A site that mixes exposed nonpolar surface with many charged side chains poses a chemical problem: a binder has to displace water without leaving buried charges unpartnered. The bacterial antitoxin HicB presents such a surface, with valine, methionine and tyrosine among acidic and basic residues on its strands and helices. Every structure and outcome here was predicted, with no binding measurements behind them.

Target sequence: MAKARYRYNVILRPEPEGGFTATVPALPGCVTYGRTIEEARQMAKDAVTGYIASLKKHKEPIPSDDETLVTSLDLEYAPASGH

Starting antibody Fv: VH: EVQLVESGGGLVQPGRSLRLSCTASGFTFSKHRMDWVRQAPGKGLEWVAEIQRKELGSHTEYAESVKGRFTISRDDSKSIVYLQMNSLRTEDTALYYCTRLPHSFVPYDNPEDEPVWGKGTTVTVSS VL: DIQMTQSPSSVSASVGDRVTITCRASQSVGHGLNWYQQKPGKAPKLLIYKASSLQSGVPSRFSGSGSGTDFTLTISSLQPEDFASYFCQQNFREKFTFGGGTKVEME

The predicted pose of the binder on its target:
Amino acid sequence: MAKARYRYNVILRPEPEGGFTATVPALPGCVTYGRTIEEARQMAKDAVTGYIASLKKHKEPIPSDDETLVTSLDLEYAPASGH
Amino acid sequence: EVQLVESGGGLVQPGRSLRLSCTASGFTFSKHRMDWVRQAPGKGLEWVAEIQRKELGSHTEYAESVKGRFTISRDDSKSIVYLQMNSLRTEDTALYYCTRLPHSFVPYDNPEDEPVWGKGTTVTVSS
Amino acid sequence: DIQMTQSPSSVSASVGDRVTITCRASQSVGHGLNWYQQKPGKAPKLLIYKASSLQSGVPSRFSGSGSGTDFTLTISSLQPEDFASYFCQQNFREKFTFGGGTKVEME
Repeated sequence: MAKARYRYNVILRPEPEGGFTATVPALPGCVTYGRTIEEARQMAKDAVTGYIASLKKHKEPIPSDDETLVTSLDLEYAPASGH
Repeated sequence: EVQLVESGGGLVQPGRSLRLSCTASGFTFSKHRMDWVRQAPGKGLEWVAEIQRKELGSHTEYAESVKGRFTISRDDSKSIVYLQMNSLRTEDTALYYCTRLPHSFVPYDNPEDEPVWGKGTTVTVSS
Repeated sequence: DIQMTQSPSSVSASVGDRVTITCRASQSVGHGLNWYQQKPGKAPKLLIYKASSLQSGVPSRFSGSGSGTDFTLTISSLQPEDFASYFCQQNFREKFTFGGGTKVEME
């Protein structure tokens, strides 16, 4: 039997009191938490799995993340008040 | 049918120990975190302890009021979660619920992702 | 640990009244906030998950709102079967703590 394969970018953000919040931008509202990076990744995997299952149950389109590009901007900021 | 059945409650004296058991059926036990929640007579719900699934190292957390005295554990081969309660105090008197409480990110419209509560088992700590 | 502060602790109301219950988390829980109803001698019943999503089979007079730290459960027109206790619970971070509860009583 063929298995469906899904790839999603996961954004990890450290929290001030420890642990990580994991967000899946291609899946609105898919936000999780873990005490370590690996736990946060596993929680995100669970969340994505459940999100996809819910979309299939409700016959909604499953967003693709395959075309997503990730980059960074390195900016220097100068306050409007001068110098 | 999904069920959680608690046992092992009873009347004990302060300072003694008691072990609660919870037998799970009707779902894939090993894929779920499990929690104990208690309710003192006429009072609100108090989260007591959690144990994660084995994939996440079976990590445990405890309410501050029980930390160091209570130990949660699980046996995936028997689909049982335990609560070992040592150094019991009168304030531990409560109805103890075994629960399957899903994380906020799961869709609650899937039966395997809905919260499940047992009927509870009563623990009375009294001299 | 995230503490959940619920108010009021009790409400006296009549059938048809609008009832509002609030819950505050000591730290942000995003949308990871559930509302439970509990009747005497029964296990809690889920009403609202993810702050505002209505559980299947729950009447539409129940609604939830809020995010982060401040949350509200509203019963738009109280019915006789709605006299019960209500609890908020966070399930975003570890230690799925509960609010202290609100008892809704017949006036």

H: and L: mark the binder's heavy and light chains, and unprefixed residues belong to HicB. Numbering is sequential along each chain. Each round mutated the reference, meaning the best design so far. Initially that was the starting Fv, which could not be placed reliably on the target.

## Round 1: L:F92W

Introduced into CDR-L3, L:F92W left predicted affinity about the same. The tryptophan lay against T21, V31, T32 and Y33, but reaching these strands brought no clear advantage, and it was not kept.

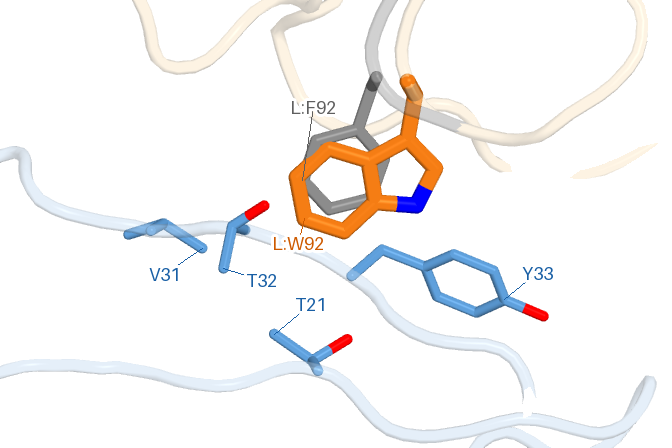
L:F92W beside T21, V31, T32 and Y33, with the old side chain gray, the new one orange and target residues blue. These views use one predicted model apiece and draw its polar contacts as dashes; the description keeps to bonds found in a majority of the models.

## Round 2: H:R53N/H:F105V

Predicted binding after H:R53N/H:F105V was reduced. The pair removed a CDR-H2 charge and a CDR-H3 ring, but with no dependable pose before or after, contacts could not explain the loss.

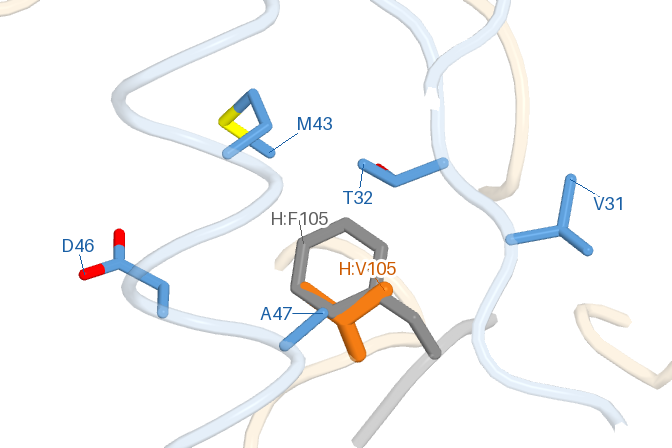
H:F105V near V31, T32, M43, D46 and A47.

## Round 3: H:F105L

The H:F105L variant was predicted to bind less readily than the reference. Its placement remained uncertain. Since leucine is also hydrophobic, the ring's size or flat shape may have mattered.

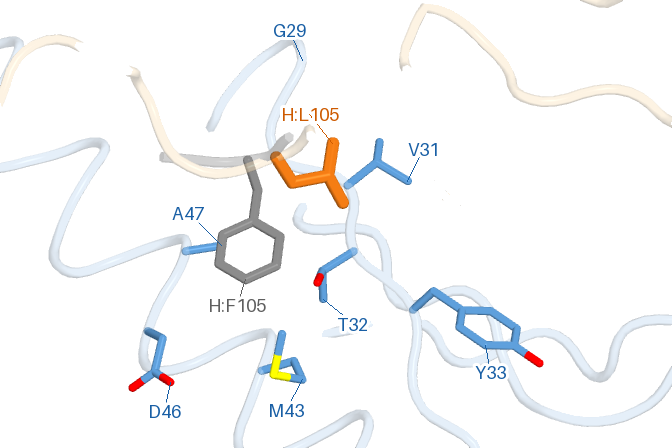
H:F105L with T32, Y33, M43, D46 and A47.

## Round 4: H:R53S/H:L56V

In CDR-H2, H:R53S/H:L56V compromised predicted affinity. Both side chains became shorter, but no trustworthy pose showed what either had lost.

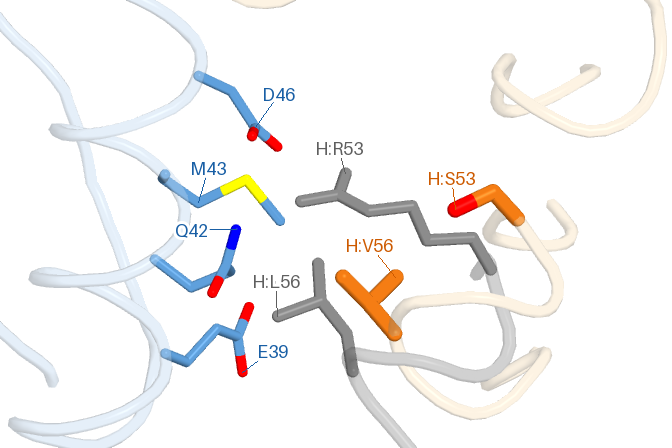
H:R53S/H:L56V near E39, Q42, M43 and D46.

## Round 5: H:F105V/L:R93I

Modelled binding after H:F105V/L:R93I was weaker. The pose was again unresolved, and the CDR-H3 and CDR-L3 effects could not be separated.

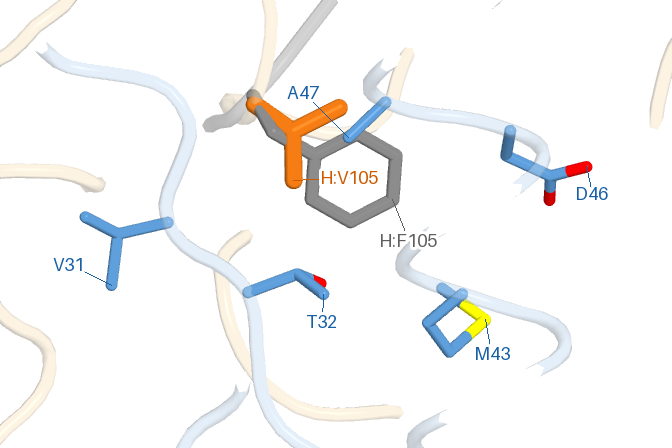
H:F105V alongside V31, T32, M43, D46 and A47.

## Round 6: L:E94L

The L:E94L variant was expected to bind about as readily as the reference. Replacing this CDR-L3 acid with an aliphatic side chain did not settle the pose, and the starting design stayed in place.

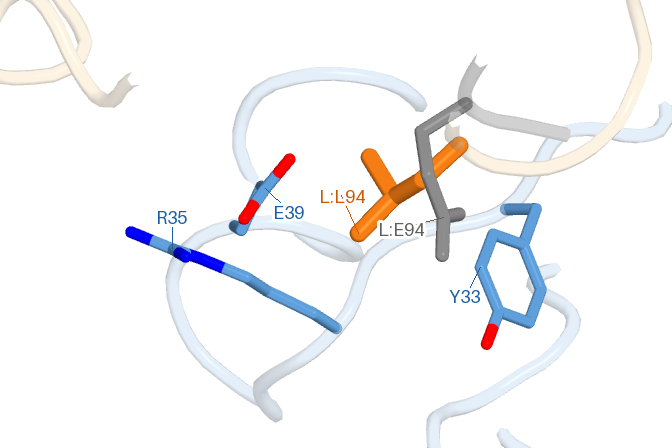
L:E94L near Y33, R35 and E39.

## Round 7: L:G30Y/L:E94F

Together, L:G30Y/L:E94F greatly improved predicted affinity, and this design became the reference. A defined pose emerged. L:Y30 in CDR-L1 rested on T21 and V31 and hydrogen-bonded to R13, while L:F94 lay against Y33 and R35. The two rings plausibly anchored the light chain across the strands, though neither was tested alone on the starting design.

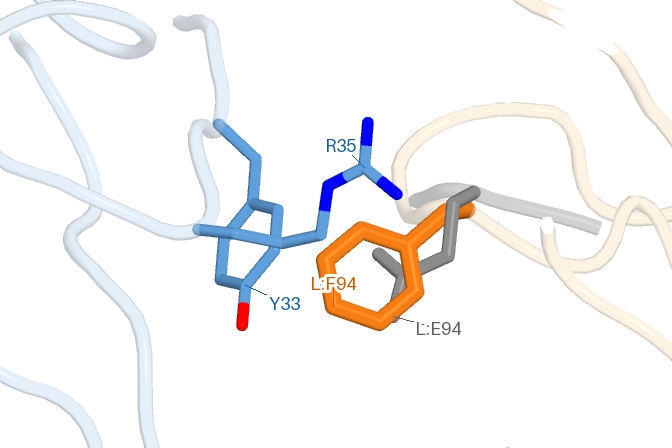
L:E94F beside Y33 and R35.

## Round 8: L:Y30H

Predicted binding after L:Y30H was essentially unchanged. Histidine kept the V31 contact but gave up T21 and the R13 hydrogen bond, and H:H59 left R35. Those contacts therefore looked dispensable, although the reference retained tyrosine.

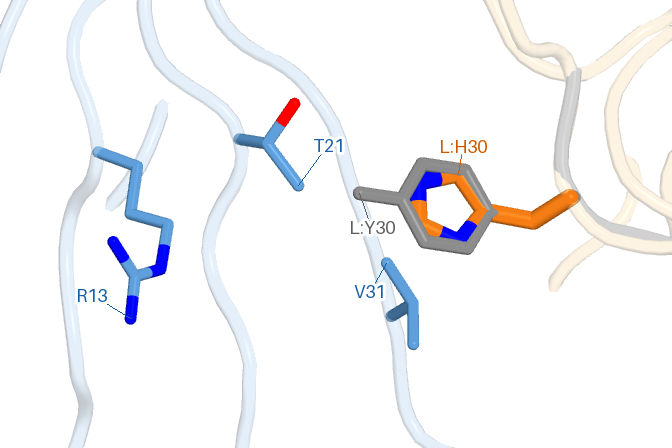
L:Y30H with R13, T21 and V31.

## Round 9: H:P107T/L:F92S

The H:P107T/L:F92S variant was predicted to bind far less readily. H:P107 in CDR-H3 had sat against helical G50 and S54, whereas threonine made no lasting contact. L:F92 had covered V31, T32 and Y33, whereas serine only grazed Y33. Either loss of packing could have contributed, and a new salt bridge from H:E50 to R35 did not compensate.

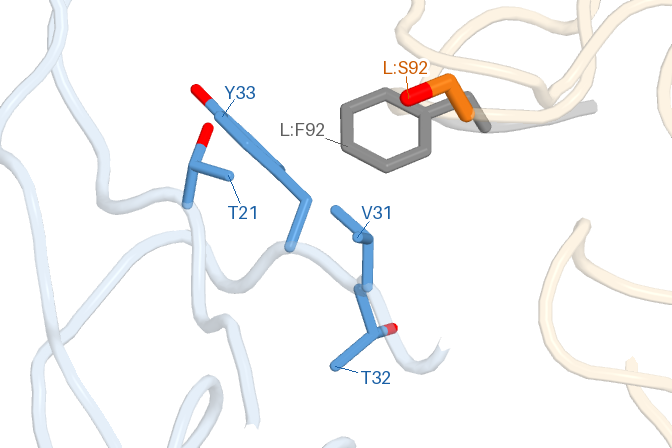
L:F92S near T21, V31, T32 and Y33.

## Round 10: L:R93V

Introducing L:R93V lowered computed affinity. Arginine had contacted Y33 and formed a salt bridge with E15, while valine kept only Y33. Elsewhere, H:D109 lost its hydrogen bond to S54 and H:H59 gained one to R35. The missing charge pair seemed the likeliest cost.

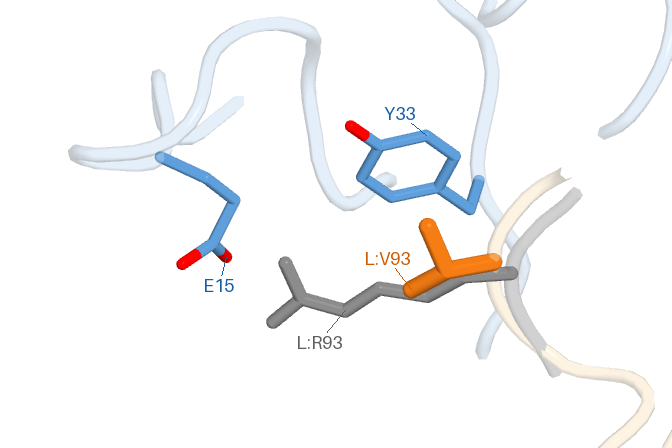
L:R93V beside E15 and Y33.

## Round 11: H:R53N

Modelled binding after H:R53N was about the same, and the mutation was not kept. Asparagine gave up arginine's salt bridge to D46 without finding another partner, and the L:Y30 bond to R13 also went. The bridge may have earned little more than the cost of desolvating its charges.

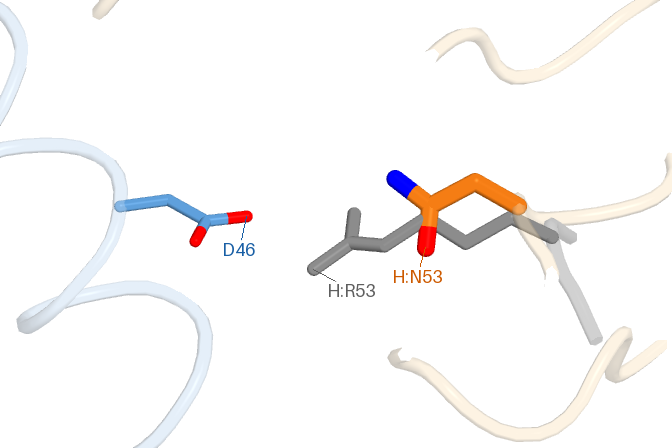
H:R53N near D46.

## Round 12: L:F92V

The L:F92V variant was predicted to bind much more weakly. Valine only brushed Y33, where phenylalanine had spanned V31, T32 and Y33, and L:Y30 lost its R13 bond. This single mutation suggested that a small hydrophobe could not replace the ring's broad coverage of the strand.

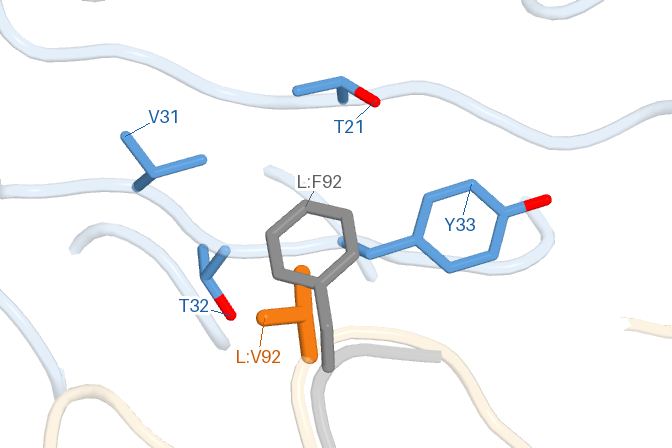
L:F92V with T21, V31, T32 and Y33.

## Round 13: L:F94W

Placed in the reference, L:F94W compromised predicted affinity. Tryptophan touched Y33 and R35 just as phenylalanine had. The L:Y30 bond to R13 disappeared, but that loss had been tolerated before, so the contacts left the result unexplained. The larger ring may have fitted less well.

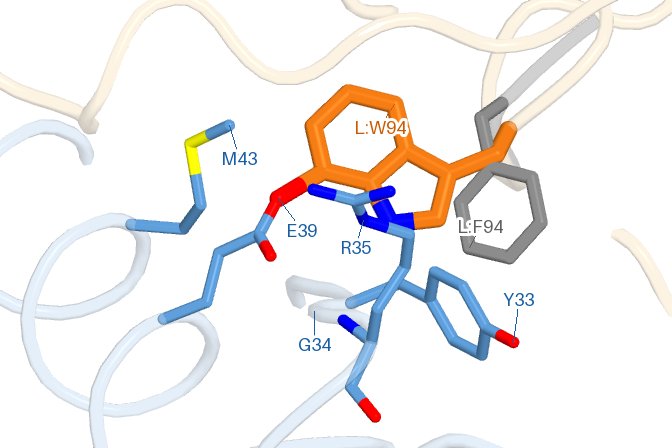
L:F94W among Y33, G34, R35, E39 and M43.

## Round 14: L:Y30F/L:F94G

Computed binding after L:Y30F/L:F94G was reduced. L:F30 retained T21 and V31 but lacked the hydroxyl for R13. L:G94 scarcely reached Y33 and lost R35, which gained a hydrogen bond from H:H59. Given round 8, removing the L:F94 ring was the likelier cause, though it was not isolated.

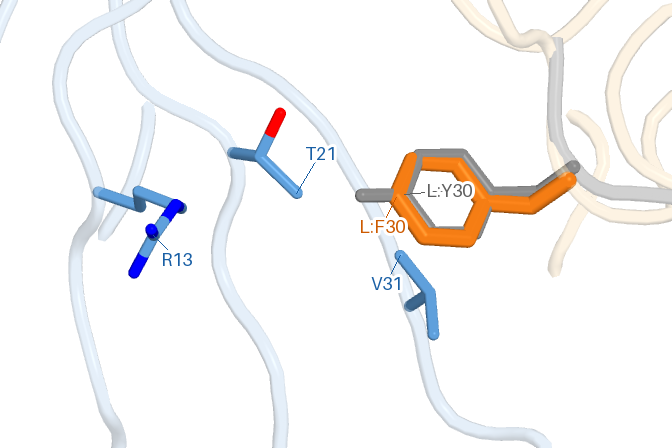
L:Y30F beside R13, T21 and V31.

## Round 15: H:F105E

The H:F105E variant was expected to bind less readily. Phenylalanine had nestled among T32, M43, D46 and A47, and glutamate kept only A47. H:D109 traded its S54 hydrogen bond for a salt bridge with K57, and L:Y30 lost its bond to R13. Reduced packing and a negative charge near D46 probably both hurt.

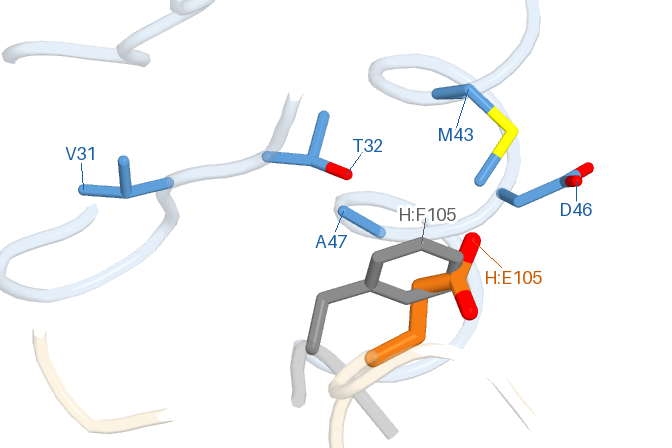
H:F105E near V31, T32, M43, D46 and A47.

## Round 16: H:F105Y

Introducing H:F105Y improved predicted affinity, making this the new reference. Tyrosine preserved the packing against T32, M43, D46 and A47 and added a hydrogen bond to D46. H:L56 also reached D46, while H:H59 left R35. Tyrosine likely suited this spot by offering a ring to the nonpolar surface and a donor to the neighbouring acid.

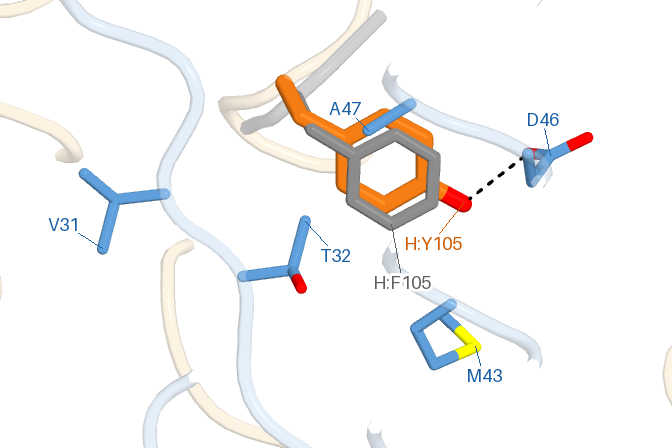
H:F105Y near V31, T32, M43, D46 and A47.

## Round 17: H:P107Y/L:F92H

Predicted binding after H:P107Y/L:F92H was weaker. H:Y107 kept proline's S54 contact and added Y51. L:H92 left V31, T32 and Y33 to touch and hydrogen-bond with T21. L:R93 lost its E15 salt bridge and H:L56 left D46, although H:H59 returned to R35. Disruption around CDR-L3 was a plausible cause, but H:Y107 could not be excluded.

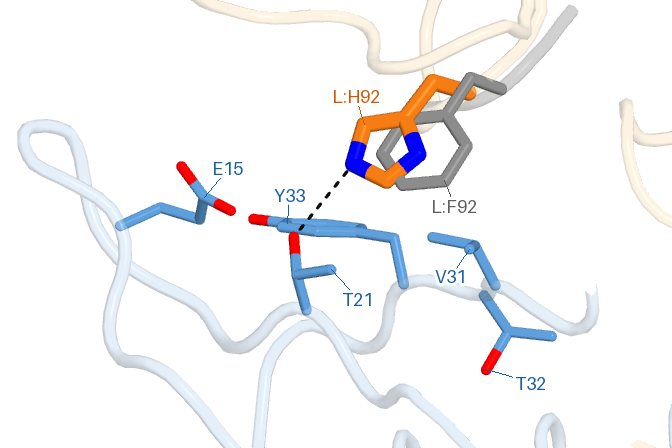
L:F92H with E15, T21, V31, T32 and Y33.

## Round 18: H:E55S/H:H103Q

The H:E55S/H:H103Q variant was predicted to bind far less readily. In CDR-H2, serine lost the backbone hydrogen bond that H:E55 had made to Q42. In CDR-H3, glutamine kept histidine's M43 contact and added a hydrogen bond to the Y33 backbone. H:L56 shifted from D46 to E39, H:H59 met R35, and the hydrogen bonds from H:Y105 to D46 and H:D109 to S54 vanished. This suggested a wider disturbance along the helix, attributable to either mutation or both.

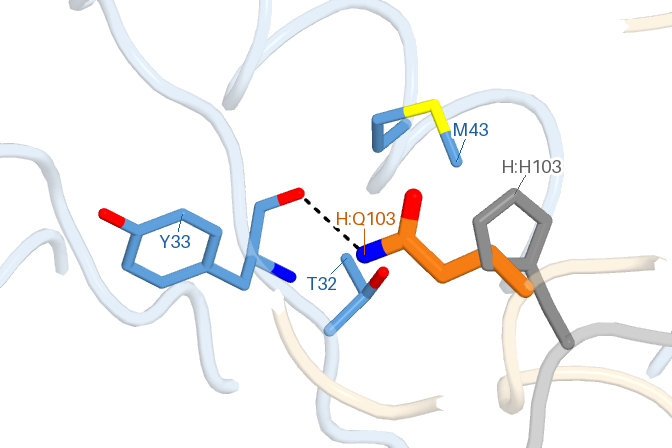
H:H103Q beside T32, Y33 and M43.

## What the predictions favored

The best design came from round 16 and carried L:G30Y/L:E94F/H:F105Y. Its predicted binding was far better than that of the starting Fv, with a moderately confident interface.

Final sequence: VH: EVQLVESGGGLVQPGRSLRLSCTASGFTFSKHRMDWVRQAPGKGLEWVAEIQRKELGSHTEYAESVKGRFTISRDDSKSIVYLQMNSLRTEDTALYYCTRLPHSYVPYDNPEDEPVWGKGTTVTVSS VL: DIQMTQSPSSVSASVGDRVTITCRASQSVYHGLNWYQQKPGKAPKLLIYKASSLQSGVPSRFSGSGSGTDFTLTISSLQPEDFASYFCQQNFRFKFTFGGGTKVEME

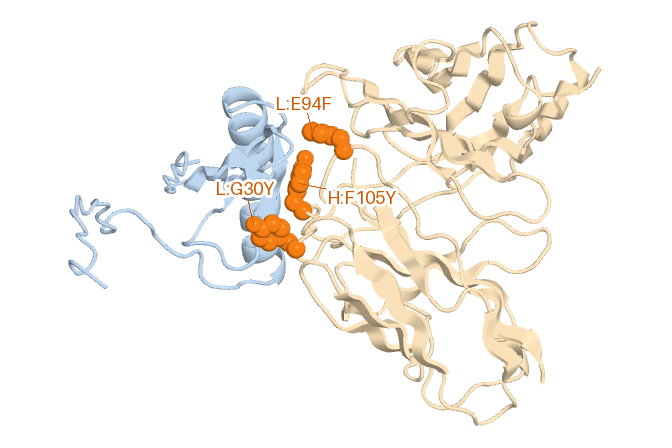
The final complex, with HicB pale blue, the binder pale orange and side chains differing from the start as orange spheres.

The predictions favored aromatic coverage of HicB's strands and adjoining helix. That meant phenylalanine at L:92 over V31, T32 and Y33, and phenylalanine at L:94 against Y33 and R35, also reaching E39 and M43 in the final model. At H:105 they preferred tyrosine, which combined packing with a hydrogen bond to D46. L:30 accepted tyrosine or histidine over V31, and its bond to R13 was absent from the final model.

Among the charges, arginine at L:93 opposite E15 appeared worth keeping, whereas H:R53 tolerated asparagine. H:E55, H:H103 and H:P107 were changed only in unfavorable pairs, so retaining them is a precaution. The predictions argued against small side chains at L:92, tryptophan and probably glycine at L:94, and aliphatic or acidic residues at H:105. New polar contacts did not rescue designs that gave up the ring packing at these positions.